The target is a protein-tyrosine-phosphatase from Alteromonadales.

Target sequence: MSAHPYDVLSLNNGANIIFTPCPGTKTQNLADSIATLKAADTHMLLSLMPQKELEKNNVESINSECKKHDITWFHLPINDDEAPKQPFTSSWNTHKTDILQAIQQKQTIAIHCKGGTGRTGLMAALILNSAGYTKEEVYSLVQSIRPKALTIELQKEYFNNFEV

Starting minibinder: NRRLRRRLRNYMQQLTNLGNLFARQNPGDRTLQRLVRRLEASRGDDEAFARAAQELYRYVKKNKIEGSAGFKLLTRFFRAAYRAYKAAQ

Co-folded model of the target and the binder:
């Protein structure tokens, strides 16, 4: 039986960022997918799918599944193939201190959208840049996990203009 | 010890990921392609991996990618893997 797929990007301080597709939409149901991510040492899960997209995929109970495993869940919605806007901006500003603290504490943050590439790679890029990697370094790190991440022009433009 | 071994495995995977990125960015560099393939093939053999990683590192350094973001990242993860290996002994 295949477990829910994920890929680990390690930071040189020992923290990790997991890139993963939407739990419950691949080889495992939602509950088992979250258990798989917990076994991968996930401390925090960031969901990037807008509420309607979560509902469409029948995974709206993702927050409650995370609670069962003491995984902190934050919702930072980004429309597919678009640059972030509201409500992402408010959510990022609310949660970025906790996200960056998890990195400083060498924890593992999992990030998902539907496919685990475009929006996921963008969110990872914002975190890495805020954690002190240069933009050039961020492109290398993110694309070493997902070659097609940061290739959609609106998302590249957003990241290139992003100010820590 | 188990946390250190997991960290070592993660750093080794990250080195492989960066190697694959360099290979994709340099499709005409046949030596780079061979070195990255050797690194991938050494999965599960830490000594073979260490030899392959050193060879890749020296090649990347020699080819004046020195000072690039990619070389700086490779250097950082190579050092991190070495520290994790020593700490796990």
């Amino acid at each position: 039986m295949s477990a829910h797929p994920y890929d680990v990007l390690s930071l040189n301080n020992g923290a990790n960022i997991i890139f993963t597709p939407c739990p419950g939409t691949k080889t495992q149901n939602l509950a088992d997918s979250i258990a798989t991510l917990k076994a991968a040492d996930t401390h925090m899960l960031l969901s990037l799918m807008p509420q309607k997209e979560l509902e469409k995929n029948n995974v709206e109970s993702i927050n409650s599944e995370c609670k069962k495993h003491d995984i902190t869940w934050f919702h930072l919605p980004i429309n597919d193939d678009e640059a972030p806007k509201q409500p992402f901006t408010s959510s990022w500003n609310t949660h970025k201190t906790d996200i960056l603290q998890a990195i400083q504490q060498k924890q593992t943050i999992a990030i998902h959208c539907k496919g685990g590439t475009g929006r996921t790679g963008l969110m990872a890029a914002l975190i890495l840049n805020s954690a002190g990697y240069t933009k050039e370094e961020v492109y290398s790190l993110v694309q070493s996990i997902r070659p097609k991440a940061l290739t959609i022009e609106l998302q590249k433009e957003y990241f290139n203009n992003f100010e820590v | 010890n188990r946390r250190l071994r997991r960290r070592l495995r993660n750093y080794m995977q990250q080195l492989t990921n960066l190697g694959n990125l360099f290979a994709r960015q340099n499709p005409g560099d046949r030596t780079l392609q061979r070195l990255v393939r050797r690194l991938e093939a050494s999965r599960g053999d830490d000594e073979a991996f260490a030899r392959a990683a050193q060879e890749l590192y020296r090649y990347v350094k020699k080819n004046k990618i020195e000072g690039s973001a990619g070389f700086k990242l490779l250097t950082r993860f190579f050092r991190a893997a070495y520290r994790a290996y020593k700490a796990a002994q």

All structures and outcomes here are computed predictions of the interface, not measurements.

What happens when the starting design, our first reference, receives L18F, L73H and F77L? The mutant is predicted to bind far more weakly. In the reference, binder Leu18 on helix 1 grazes target Ser144. On helix 4, Leu73 rests against target Tyr133, Glu137 and Leu141, and Phe77 against target Ser10, Leu11, Asn12 and Leu141. The mutant cannot be placed reliably. Disturbed hydrophobic packing is a plausible cause, but no single mutation can be blamed.

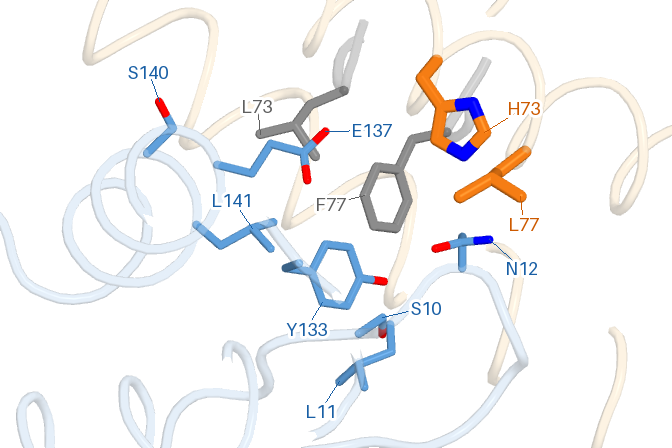
L73H and F77L overlaid on the reference pose near target Leu11, Tyr133 and Leu141, with old side chains gray, new ones orange and target residues blue. Here and below, any dashes link polar atoms that lie close in one sampled model; the description keeps to bonds found in a majority of the models.

How does L73H fare alongside R7M and N10Y? Again the modelled interface deteriorates sharply, leaving no dependable binding position. Binder Arg7 and Asn10, on helix 1, only brush the target, at Gly14 and Lys106 and at Ser10 and Asn16 respectively. Suspicion falls on the shared mutation, which puts a polar ring in place of leucine, though it has not been isolated.

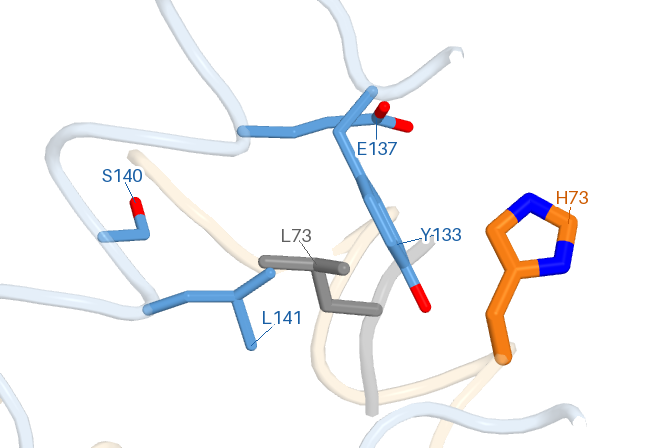
L73H overlaid on the reference pose beside target Tyr133, Glu137 and Leu141.

What does N10S do alone? It is expected to reduce affinity. The binder's serine skims target Ser10 and Asn16 just as the asparagine did, so the contacts do not explain the loss.

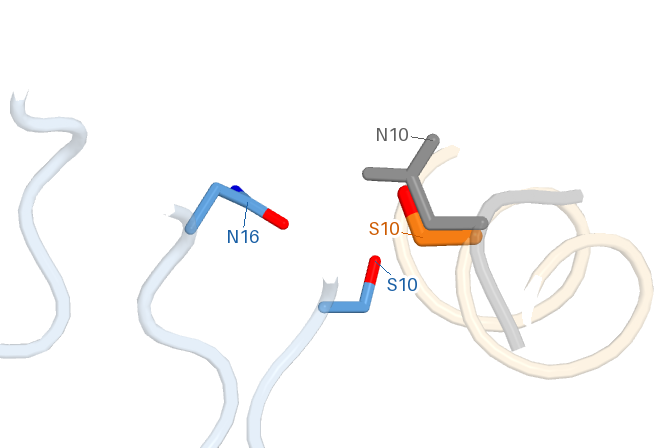
N10S beside target Ser10 and Asn16.

What follows from exchanging one positive side chain for another with K72R? This mutant is predicted to bind more tightly and becomes the reference. Binder Lys72 on helix 4 hardly reaches target Glu137, whereas arginine forms a salt bridge with it, probably helped by its longer reach and broad charged tip. Binder Asn10 also gains a hydrogen bond to target Asn16, and binder Arg76 settles against target Asn12.

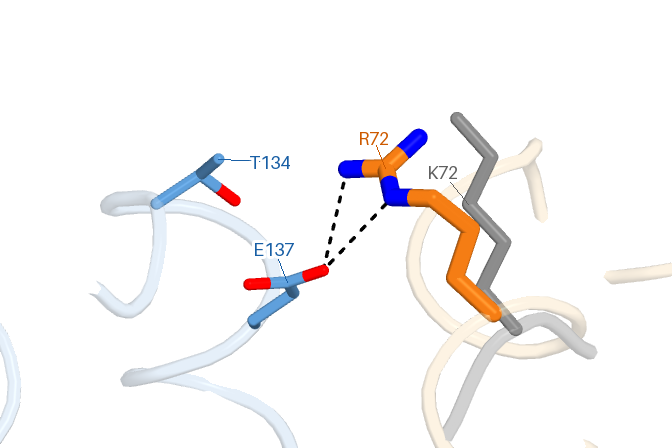
K72R near target Thr134 and Glu137.

What if Q14N shortens an amide side chain on helix 1? The mutant underperforms in silico. Binder Gln14 hydrogen-bonds to both the backbone of target Ser10 and target Ser144. Asparagine keeps the Ser10 bond and packs there, but loses Ser144, while the contacts of binder Asn10 and Tyr11 rearrange. Glutamine's extra carbon seems to help it span the target's strand and helix.

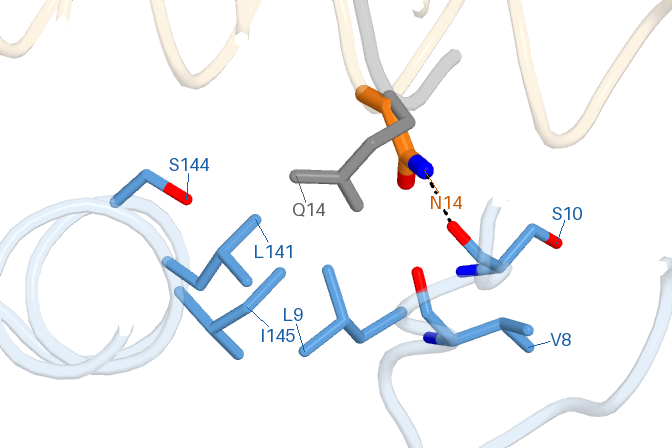
Q14N among target Ser10, Leu141 and Ser144.

How does the interface respond to Y11N? The mutation is predicted to impair binding severely. Binder Tyr11 on helix 1 lies against target Asn12 and hydrogen-bonds to the backbone at Asn12 and Gly14. Asparagine merely grazes target Leu11, and binder Asn10 and Gln14 lose their bonds to target Asn16 and Ser10. Tyrosine apparently supplies both reach and a broad packing surface, which a small amide cannot replace.

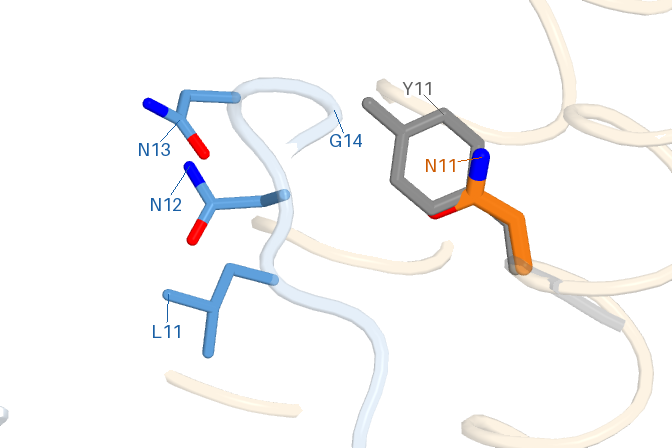
Y11N beside target Leu11, Asn12 and Gly14.

What about R24K, farther along helix 1? Predicted binding is essentially unchanged, and the reference stays. Binder Arg24 hydrogen-bonds to the backbone of target Gln143, while lysine only brushes target Pro147. The bond from binder Gln14 to target Ser144 also disappears. Both bonds therefore look dispensable here, so the Ser144 bond may not be the whole explanation for Q14N.

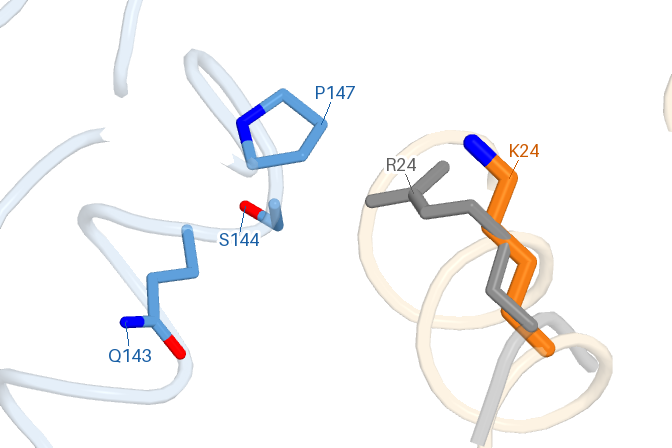
R24K near target Gln143, Ser144 and Pro147.

What do R7A, R24L and F77L do together? Affinity is expected to fall steeply, and the model finds no convincing placement. The mutant removes binder Arg7's light contact, Arg24's backbone bond and Phe77's ring against target Ser10, Leu11, Asn12 and Leu141. Since F77L also appeared in the first mutant, the ring may matter, but removing two positive charges could contribute too.

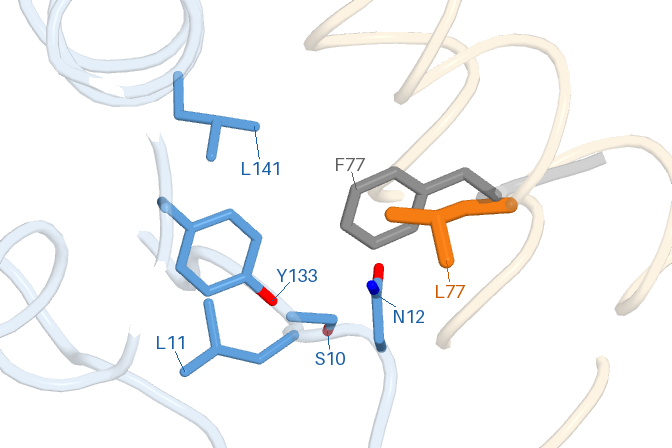
F77L among target Ser10, Leu11, Asn12 and Leu141.

What happens when L73R puts a positive charge near target Glu137? The mutant is predicted to bind much more weakly, with no reliable pose. A salt bridge might seem available, but binder Leu73 also covers target Tyr133 and Leu141. This single mutation suggests that the site needs a compact hydrophobic side chain, which would fit both histidine mutants as well.

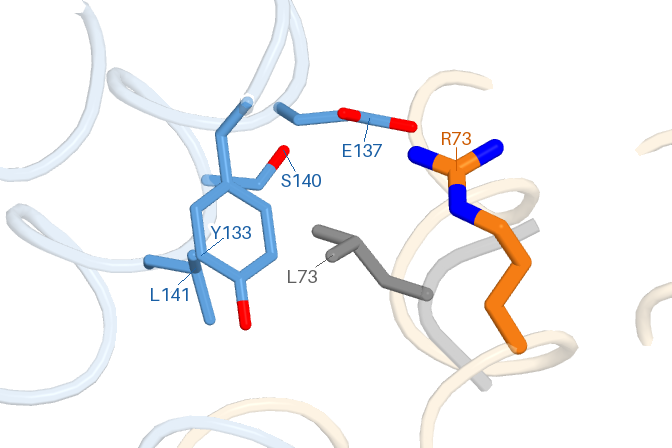
L73R overlaid on the reference pose beside target Tyr133, Glu137 and Leu141.

How does Q14N behave when joined by G70A and A80L? The modelled interface holds about level, so none is carried forward. Binder Asn14 again keeps target Ser10 and loses Ser144. On helix 4, Ala70 lightly meets target Ser140, where glycine made no steady contact, and Leu80 packs against target Asn12, which alanine scarcely reached. These two mutations may offset the cost of Q14N, though their shares are unknown.

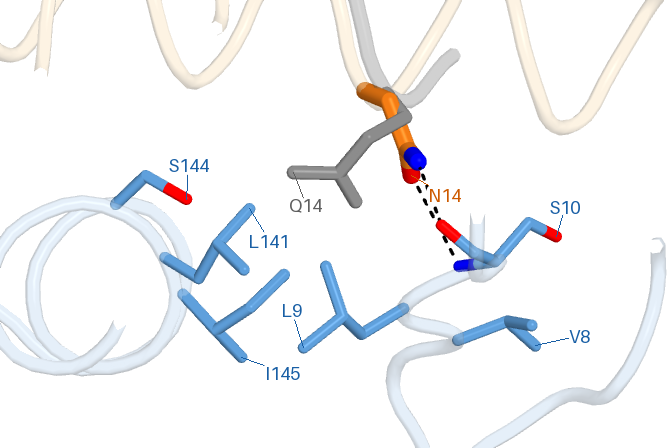
Q14N near target Val8, Ser10 and Ser144.

What comes of A50F, on helix 3? The mutant outperforms in silico and is the new reference. Neither alanine nor phenylalanine makes steady contact with the target, so the effect is presumably indirect, perhaps through packing within the binder. Binder Arg6 gains a hydrogen bond to the backbone of target Ala39. Binder Tyr11 adds packing on target Ser10 and a bond to the Leu11 backbone, while binder Asn10 loses its bond to target Asn16.

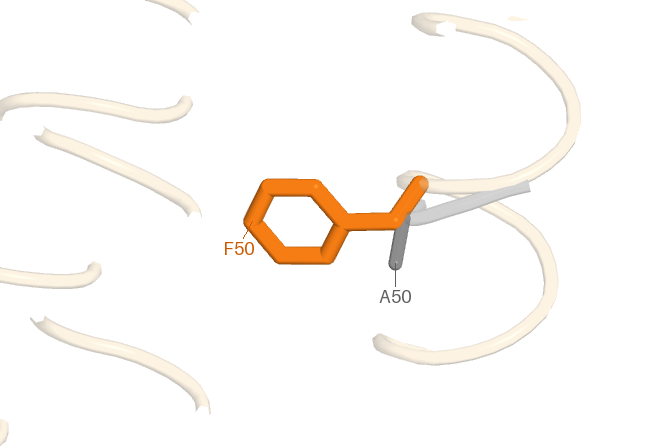
A50F, with no target residue close enough to be drawn.

What is the effect of combining F22I, I65L and A80L? They are expected to enhance affinity, and all three enter the reference. Binder positions 22, on helix 1, and 65, in a loop, have no steady target contact before or after, while Leu80 adds packing against target Asn12. Target Glu136 now forms a salt bridge with binder Arg72 and a hydrogen bond with the backbone of binder Ala69. Some contacts lapse, including binder Tyr11 with target Gly14, Leu73 with target Tyr133, and Phe77 with target Leu141. The gain belongs to the three mutations as a group.

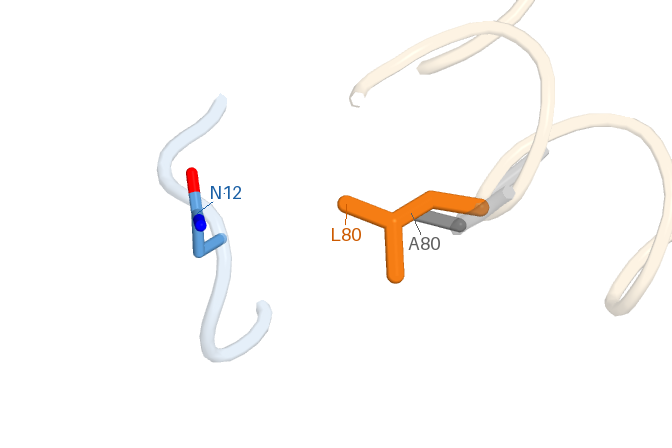
A80L beside target Asn12.

What does a longer, charged side chain do in N10R? Predicted affinity stays about the same, and the reference is kept. Binder Asn10 only skims target Val8, Ser10 and Asn16. Arginine packs against Val8 and hydrogen-bonds to the backbone of target Ala40, while binder Arg6 gains a salt bridge with target Asp41. The cost of desolvating and ordering flexible, charged side chains may cancel these additions.

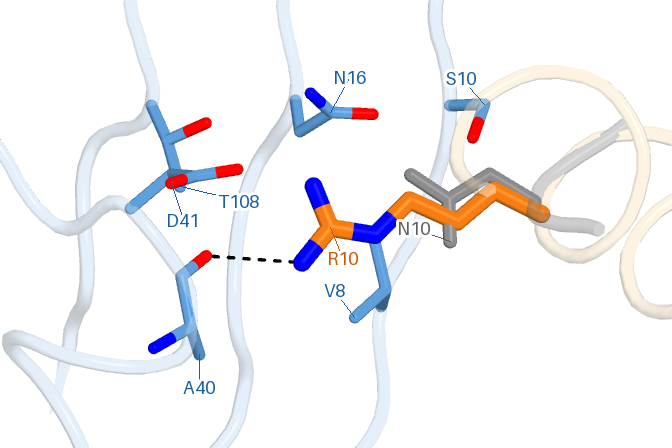
N10R near target Val8, Ala40 and Asp41.

How does L73R fare in the current reference? Once more it is predicted to impair binding drastically, and the binder cannot be positioned with confidence. Binder Leu73 now packs against just Glu137 and Leu141 of the target, yet arginine still cannot stand in for it. Covering Leu141 with a nonpolar group appears important in both backgrounds.

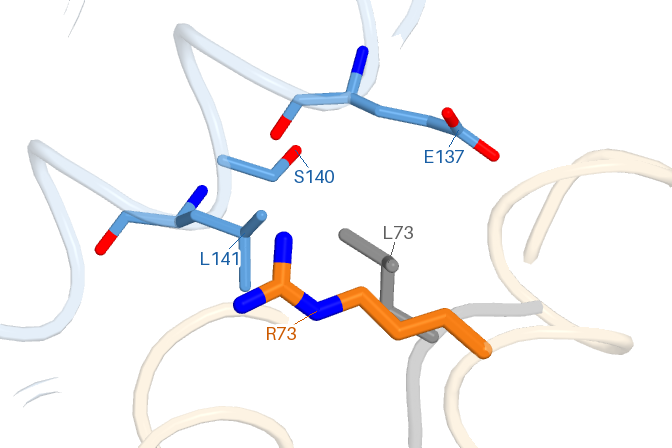
L73R overlaid on the reference pose beside target Glu137, Ser140 and Leu141.

What does S68T do in the loop before helix 4? It makes no appreciable difference in silico and is not retained. Serine and threonine both just brush target Glu136, so the added methyl group seems to find little to pack against. Binder Arg6 picks up contact with target Asp41, without evident benefit.

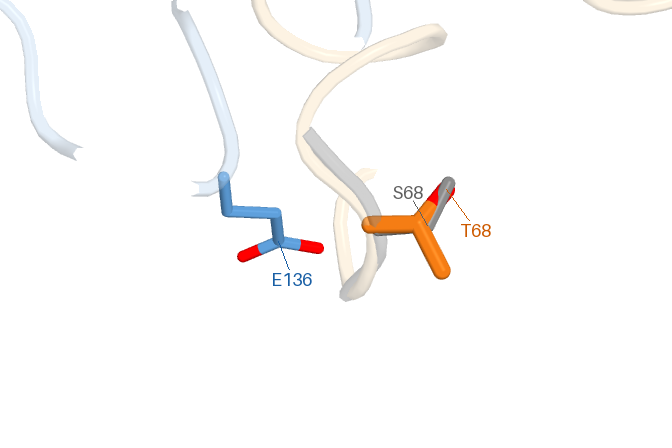
S68T beside target Glu136.

What happens when L80N places an amide next to target Asn12? The modelled interface deteriorates greatly, and the reference stands. Binder Leu80 packs against Asn12, whereas asparagine hydrogen-bonds to its backbone. That bond does not compensate, nor do gains elsewhere, such as binder Leu73 returning to target Tyr133. Nonpolar contact appears to suit this position better, even though the partner residue is polar.

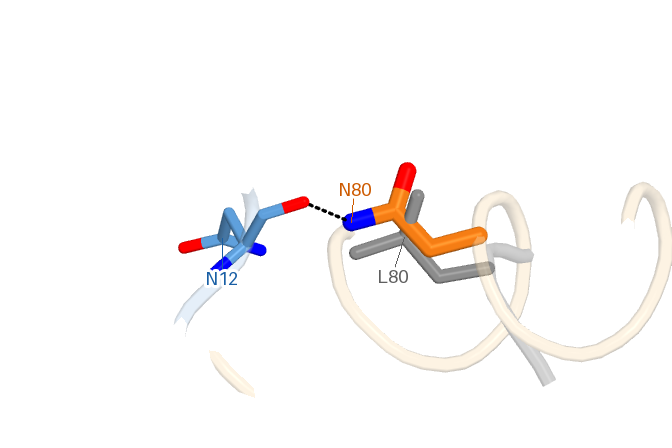
L80N beside target Asn12.

The best design carries F22I, A50F, I65L, K72R and A80L. It has a confidently modelled interface and is predicted to bind far more tightly than the starting design.

Final sequence: NRRLRRRLRNYMQQLTNLGNLIARQNPGDRTLQRLVRRLEASRGDDEAFFRAAQELYRYVKKNKLEGSAGFRLLTRFFRLAYRAYKAAQ

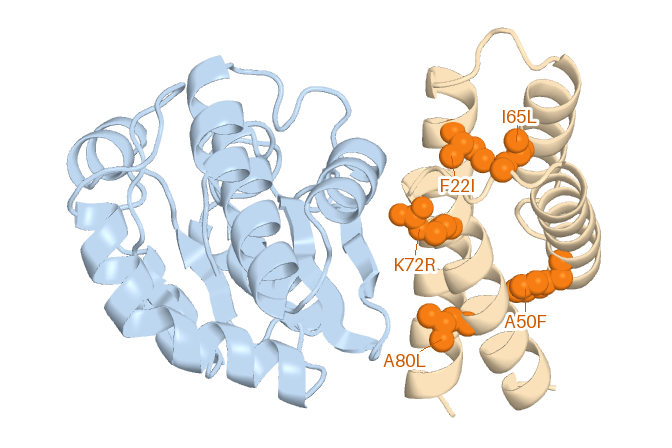
The final complex, with the target pale blue, the binder pale orange and side chains that differ from the start as orange spheres.

The predictions favor a binder that lays helices 1 and 4 across target residues Ser10 to Asn12 and Glu136 to Ser144. On helix 4, they favor leucine at 73 against target Leu141 and Glu137, leucine at 80 against target Asn12 and, less certainly, phenylalanine at 77. Arginines at 72 and 76 complement target Glu136 and Glu137, with Ala69 packed alongside.

On helix 1, they favor tyrosine at 11 and glutamine at 14, which combine packing with hydrogen bonds to the target backbone. Binder Asn17 and Leu21 cover the area around target Ser144, though neither was varied. Binder position 10 accepts asparagine or arginine, 24 arginine or lysine, and 68 serine or threonine, while phenylalanine at 50 helps from outside the interface.

The changes to avoid are a charged or polar residue at binder position 73, asparagine at 80, and shorter side chains at 10, 11 or 14. In these models, an extra hydrogen bond is a poor trade for lost packing.